User: What surface does this antibody Fv cover on its target, an ATP-cone domain-containing protein from the Microgenomates group?
Target: MVKDPPSRKATEGKEGGEKMADLQVQKKDGRLEAFDRSKILNGLIKSGASATEAESVTSQVENWASTAAVNNVIKTADIRTKVLELLRSVNPTVTASFEAYRKPV
Starting Fv: VH: QVQLVQSGAEVKKPGASVKVSCKASGYTFTDYAISWVRQAPGQGIEWMGWIIAKFDVTNYAQKVQGRVTMTTDRSTSTAYMDLRSLRSDDTAVYYCAREEWDRDDGFFSGFDPDVWGQGTTVTVSS VL: DVVMTQSPLSLPVTLGQPASISCRSSQSLVDGNNNNYLNWFQQRPGQSPRRLIYKASNRDSGVPDRFSGSGSGTDFTLKISRVEAEDVGFYYCMQYSQFPYTFGGGTKVEIK

Here is the predicted structure of the unmutated complex.
């Protein structure tokens, strides 16, 4: 059974359902959280993508992630790699902006 | 201590422009995005766009695309929203708001500003 | 753009009584993971908005348990089980399923 997505303390609370679509993302620190397409969409928009570009890339990543996950878990680094792969064929300027967003050490 | 302080109220005629300022203090300005929203009298909140202060990357709502420019001045930690070719339906209270980043992956959360400016009333009338 | 419709526009309530606010979206806000991309915001008089509920039903930290959100897809509800004086103000739903993010027209809660 896929468990509730991890929350950042109490902020996000629990996610519903036991559906096989309860995809989890493993963050760099090992923590798990539920796959949240809005984070990808928001990041692309803030990197300068059009609404159409951002939605298209987000949907493709979402579909890919559901098949690429191992035991319903996918690594955040793999999501980032897939986003960059899709963006390079769509908008090089947005790709450069997106690549510039990195977690500080 | 974190604050966003906006410029004062404006009264404009149709066809004019308005530039609203949003001065940030109490945090590292370039680490956050600034969103701009507006609230017309008796209406809900409408998102207008945002700017990533570190990169000056912007994205605007389609409804105002071509009429709005969002900029920052990093030396004064100030964001600006310039709306041109004003129409009567641009009458609203304009807010700037700071958005936290989910910096783990370079992604952001959804729209969840943590600090808001006090609002700037812009009235467009003939 | 996704149109968000709230009702009622004005909601006078008696202290200690329940209040219920409806929000309907023109498109489904639920994804394949059963996430409903719908937030509720409170704007008290003279204050900036604050988030109360995220993903339709999850209370934010520090939000009293008298606030609850429910619904899925296109129909959502915010309930206040016992209205207190501090609950006066405007309440907005917002969708973030697709860009641009859009808000409902708001519901004014006031004590009668």
């Amino acid at each position: 059974m896929v468990k509730d997505p991890p929350s950042r303390k109490a902020t996000e609370g629990k996610e519903g359902g036991e559906k096989m679509a309860d995809l989890q993302v493993q963050k760099k620190d090992g923590r798990l959280e539920a796959f949240d397409r809005s984070k990808i969409l928001n990041g692309l928009i803030k990197s300068g993508a059009s609404a159409t570009e951002a939605e298209s890339v987000t949907s493709q990543v979402e579909n890919w992630a559901s098949t690429a996950a191992v035991n319903n878990v996918i690594k955040t680094a793999d999501i980032r790699t897939k986003v960059l792969e899709l963006l390079r064929s769509v908008n090089p300027t947005v790709t450069a902006s997106f690549e510039a967003y990195r977690k500080p050490v | 201590q974190v604050q966003l302080v906006q410029s004062g109220a404006e009264v404009k005629k149709p066809g004019a422009s308005v530039k609203v300022s949003c001065k940030a203090s109490g945090y590292t300005f370039t680490d956050y995005a600034i969103s701009w929203v507006r609230q017309a009298p008796g209406q809900g909140i409408e998102w207008m766009g945002w700017i990533i202060a570190k990169f000056d990357v912007t994205n605007y709502a389609q409804k105002v695309q071509g009429r709005v420019t969002m900029t920052t001045d990093r030396s004064t930690s100030t964001a600006y929203m310039d709306l041109r070719s004003l129409r009567s339906d641009d009458t609203a209270v304009y807010y700037c708001a700071r958005e936290e980043w989910d910096r783990d992956d370079g992604f952001f959360s959804g729209f969840d500003p943590d600090v808001w400016g006090q609002g700037t009333t812009v009235t467009v009338s003939s | 753009d996704v149109v968000m419709t709230q009702s009622p526009l004005s909601l006078p309530v008696t202290l200690g009584q329940p209040a219920s606010i409806s929000c309907r979206s023109s498109q489904s806000l639920v994804d394949g993971n059963n996430n409903n991309y719908l937030n509720w915001f409170q704007q008290r008089p003279g204050q900036s908005p604050r988030r109360l509920i995220y993903k339709a039903s999850n209370r934010d930290s520090g939000v009293p348990d008298r606030f609850s959100g429910s619904g899925s897809g296109t129909d959502f509800t915010l309930k206040i089980s016992r209205v207190e004086a501090e609950d006066v103000g405007f309440y907005y739903c917002m969708q973030y399923s697709q860009f641009p993010y859009t808000f409902g027209g708001g519901t004014k809660v006031e004590i009668k």

Advisor: It covers a mostly helical patch around target R37 to S47, flanked by K27 and the tail near Y101. Numbering runs sequentially along each chain, and antibody residues are marked heavy or light. All structures and binding changes here are computed, not observed.

User: What does the first trial, heavy W101->F + R103->D + F108->Q, do? Heavy W101 rests on target Y101, heavy R103 grazes target K103 and P104, and heavy F108 contacts target N42, G43, K46 and Y101.

Advisor: Predicted affinity increases, making this the parent. Heavy Q108 forms a backbone-to-backbone hydrogen bond with target K39, while heavy F101 and D103 make little contact. Swapping positive charge for negative may suit this basic surface, but no edit can be credited alone.

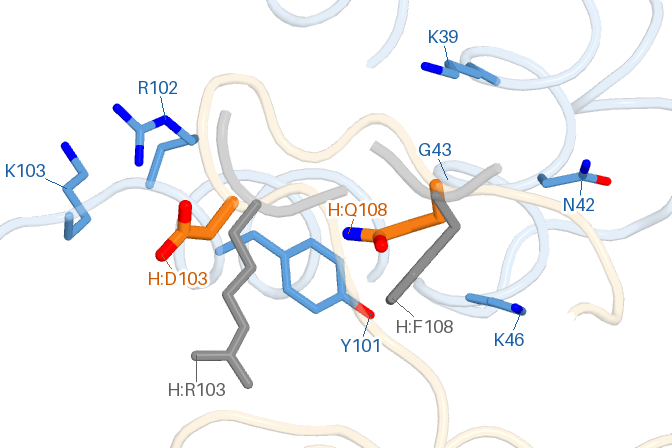
Heavy F108->Q and R103->D near target K39, N42, K46 and R102, with old side chains gray, new ones orange and target residues blue. Throughout, dashed lines are the polar contacts of just the one model drawn; a bond that most other predictions lack is treated as absent in the text.

User: And heavy G106->L? The glycine only brushes target G43, R80, F98 and Y101.

Advisor: That is a large predicted loss, and the complex cannot be modelled reliably. Leucine may lack room, or the loop may need glycine's flexibility.

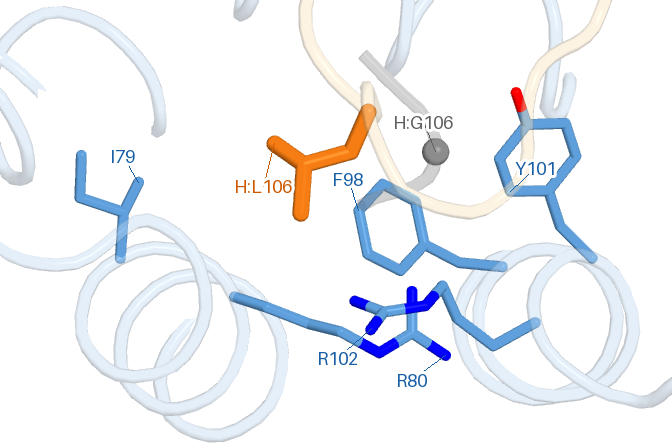
Heavy G106->L with target R80, F98 and Y101.

User: Heavy I52 leans on target Y101. What about I52->F?

Advisor: It is a better predicted binder and becomes the parent. The ring reaches target A100 as well as Y101. The pose shifts, bringing heavy D31 and Y32 against target P104, though heavy D105 loses hydrogen bonds. A broader hydrophobic face probably fits the tail better.

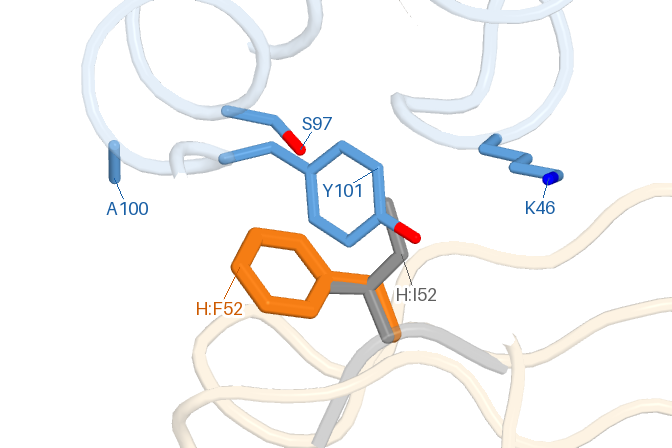
Heavy I52->F by target A100 and Y101, with the old binder laid onto the new pose.

User: Next is heavy W50->Q + V57->H + F107->Q. In order, these touch target I45 and K46; S47, G48 and S97; and K39, I40, I79 and R80.

Advisor: Predicted affinity decreases sharply. The pose moves, and despite new hydrogen bonds, heavy Q50 loses target I45 and heavy Q107 loses target I79 and R80. Polar amides probably replace hydrophobic rings poorly here, though the edits are not separated.

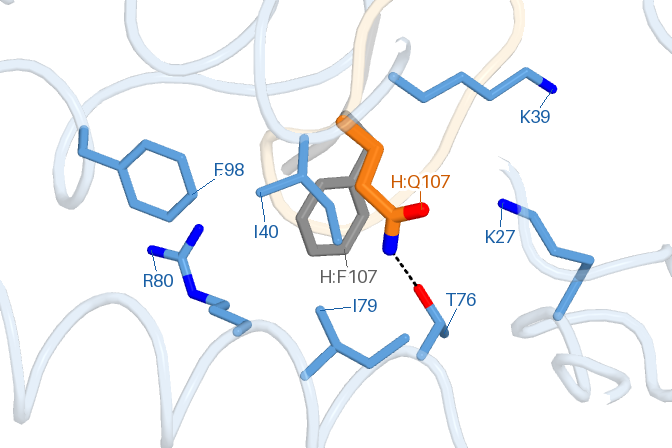
Heavy F107->Q among target K39, I40, T76 and I79.

User: Heavy N59 hydrogen-bonds to the backbone of target I45 and A49. How does N59->Y fare?

Advisor: It is a far poorer predicted binder. Tyrosine still touches target I45, but those bonds vanish and the pose shifts. The small amide seems to anchor the end of this helix.

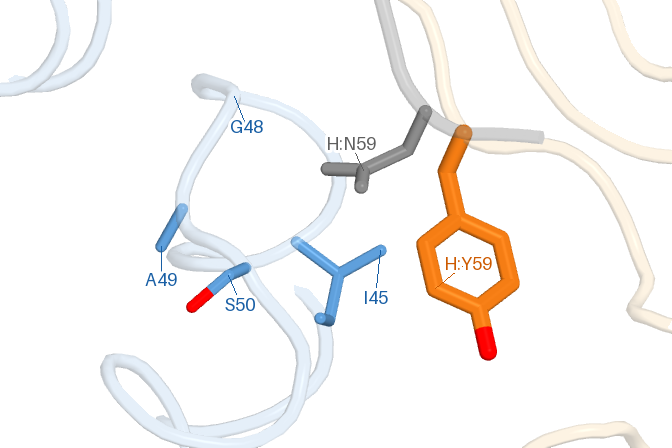
Heavy N59->Y beside target I45 and A49.

User: What about reverting with heavy Q108->F? The glutamine has its backbone bond to target K39 and touches N42, G43, K46 and Y101.

Advisor: The result is a predicted loss. Phenylalanine keeps the backbone bond, so that cannot explain glutamine's advantage. Heavy positions 108 and 33 both lose target Y101, suggesting that glutamine lets the tail sit better.

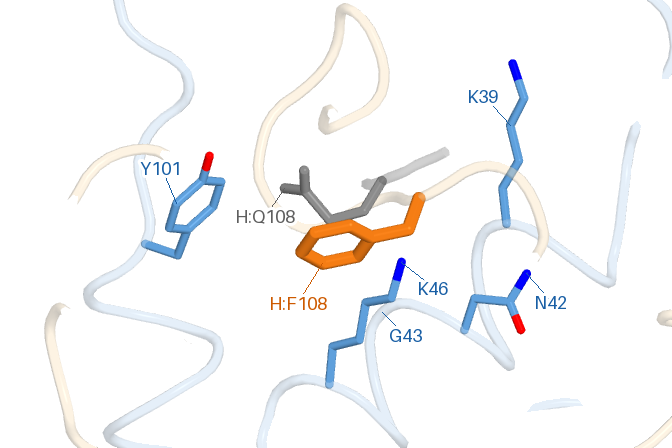
Heavy Q108->F with target K39, N42, K46 and Y101.

User: And heavy Y32->L + V57->S + G110->K? The tyrosine meets target P104, the valine meets target S47, G48 and S97, and the glycine's backbone bonds to target K46.

Advisor: Predicted affinity decreases steeply, with no dependable docking. A lysine near target K46 could be repelled, but any of the edits may be responsible.

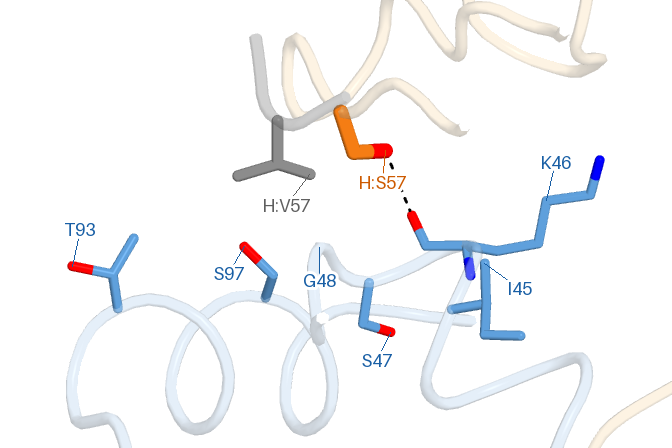
Heavy V57->S near target S47, G48 and S97.

User: Light Y101 lies against target N42 and hydrogen-bonds to it. What does Y101->Q do?

Advisor: It brings a large predicted loss and leaves the binding position uncertain. Glutamine can hydrogen-bond too, so the ring's reach and shape probably matter.

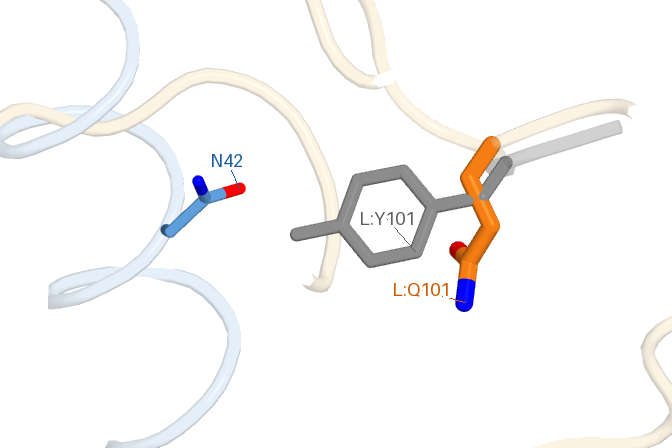
Light Y101->Q at target N42, with the variant laid onto the earlier design's pose.

User: How about light Y37->H? The tyrosine hydrogen-bonds to target D36 and the R37 backbone, and rests on S38.

Advisor: This is a predicted gain and the new parent. Histidine keeps the bond to target D36 and trades the R37 bond for one to S38. The smaller polar ring may fit the start of this helix more closely.

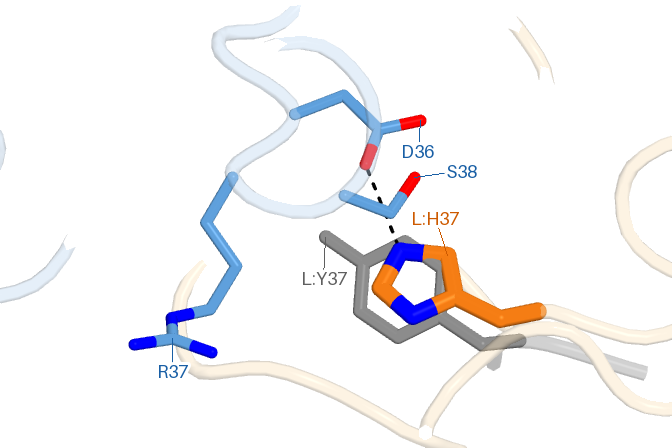
Light Y37->H beside target D36, R37 and S38.

User: Then comes heavy D102->E with light H37->I + F99->M. Heavy D102 forms a salt bridge with target K39, light H37 bonds to target D36 and S38, and light F99 touches target I45.

Advisor: The variant is a much poorer predicted binder, with no trustworthy placement. Isoleucine cannot make histidine's hydrogen bonds, which is one possible cause among the edits.

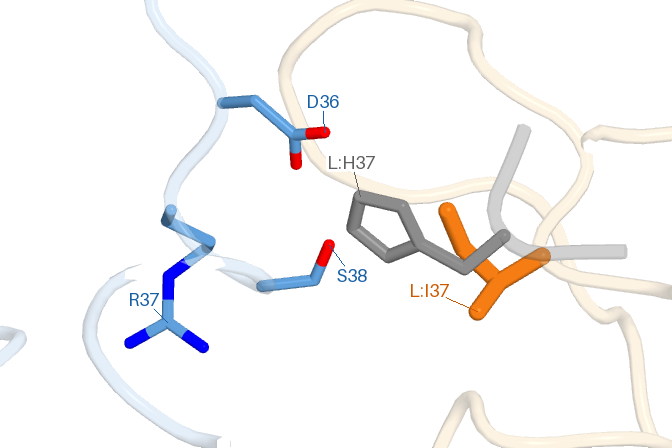
Light H37->I with target D36, R37 and S38.

User: What of heavy Q108->F with light N33->D + H37->Y? Heavy Q108 and light H37 sit as before, and light N33 touches target A21 and bonds to the F35 backbone.

Advisor: Predicted affinity decreases greatly, and the arrangement is unresolved. Both reversions restore residues that fare worse in single comparisons, so the aspartate's own effect is unknown.

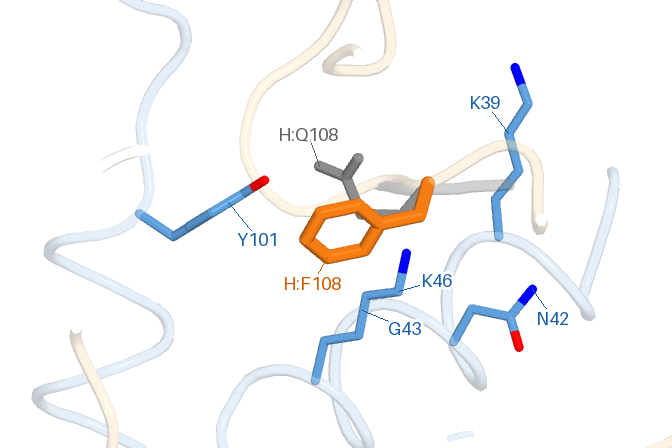
Heavy Q108->F near target K39, N42, G43 and K46.

User: Heavy A33 touches target Y101. What happens with A33->D?

Advisor: Predicted affinity is essentially unchanged, so the parent stays. Aspartate adds a salt bridge to target K46 and a hydrogen bond to Y101, but nearby contacts slip. The cost of shedding water from the charge may also offset the new bonds.

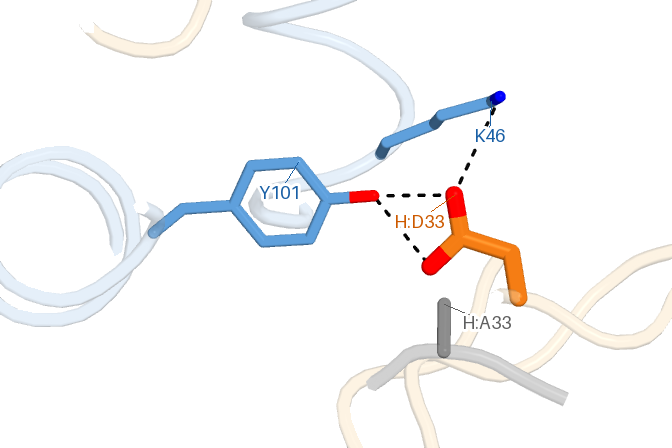
Heavy A33->D with target K46 and Y101.

User: And heavy F101->E + Q108->D with light N33->V? Heavy F101 now lies along target Y101 to P104, heavy Q108 along the central helix, and light N33 against target A21 and F35.

Advisor: A heavy predicted loss follows, without a credible model of the complex. Charges may be unsuitable at these close-fitting sites, and valine lacks asparagine's hydrogen-bonding group, but the causes cannot be disentangled.

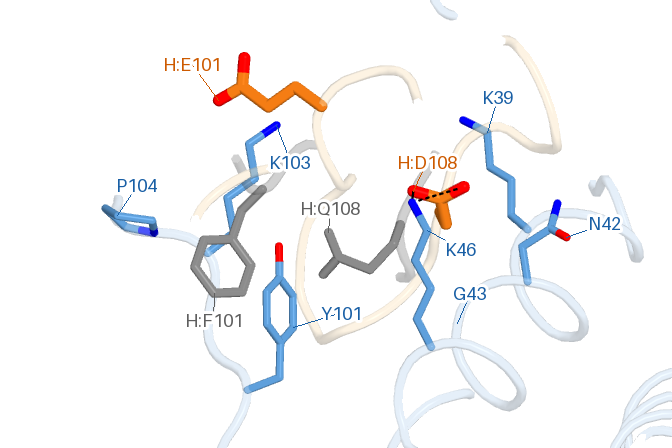
Heavy Q108->D and F101->E near target K39, K46, Y101 and P104.

User: Light G32 just skims target M20 and A21. What about G32->S?

Advisor: Predicted affinity holds about level, and the edit is not kept. Serine only grazes target D22 and E62, so this edge position seems to contribute little.

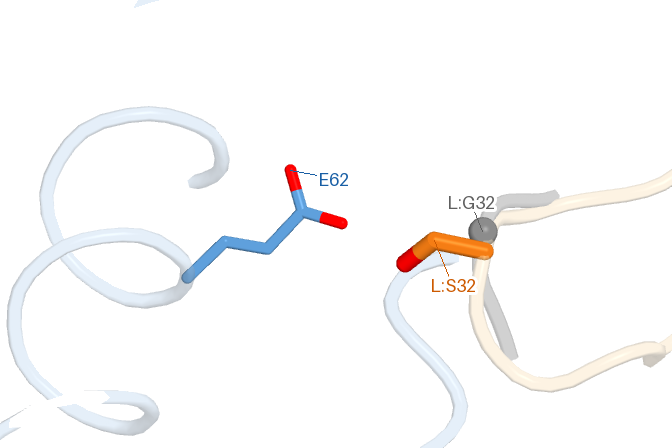
Light G32->S near target E62.

User: What about heavy F101->L + D103->N with light N35->S? Heavy F101 covers the tail, heavy D103 now forms salt bridges with target K27, R31 and K39, and light N35 bonds to the target F35 backbone.

Advisor: It is a far poorer predicted binder. Heavy L101 covers less of the tail, heavy N103 has no salt bridges, and light S35 loses the backbone bond. Each plausibly contributes.

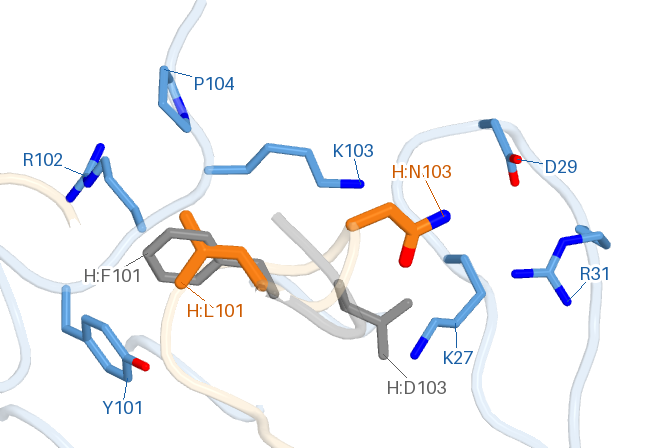
Heavy F101->L and D103->N with target K27, R31, Y101 and P104.

User: Which design is best overall?

Advisor: The one carrying heavy I52->F + W101->F + R103->D + F108->Q and light Y37->H. It is a far better predicted binder than the start, with a moderately confident interface.
Final Fv: VH: QVQLVQSGAEVKKPGASVKVSCKASGYTFTDYAISWVRQAPGQGIEWMGWIFAKFDVTNYAQKVQGRVTMTTDRSTSTAYMDLRSLRSDDTAVYYCAREEFDDDDGFQSGFDPDVWGQGTTVTVSS VL: DVVMTQSPLSLPVTLGQPASISCRSSQSLVDGNNNNHLNWFQQRPGQSPRRLIYKASNRDSGVPDRFSGSGSGTDFTLKISRVEAEDVGFYYCMQYSQFPYTFGGGTKVEIK

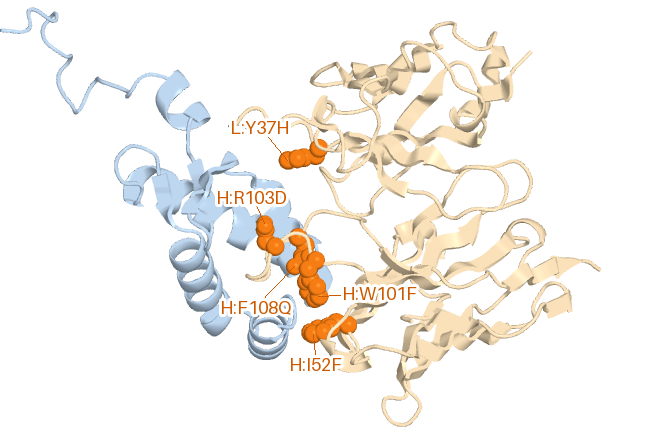
The final complex, with the target pale blue, the binder pale orange and side chains that differ from the start as orange spheres.

User: So what does this target want from a binder?

Advisor: The predictions favor well-fitted polar groups along its central helix: light H37 at target D36 and S38, light Y101 at target N42, heavy Q108 near target G43, and heavy N59 at the helix's end. They also favor heavy F52 against target Y101.

With support only from combined edits, they favor the rings of heavy W50, F101 and F107 on target I45, the tail and I79 respectively, and acidic heavy D103 facing target K27, R31 and K39.

They argue against bulk at heavy 59 and 106, phenylalanine at heavy 108, and giving up the ring at light 101. An extra salt bridge, as at heavy 33, need not bring a predicted gain.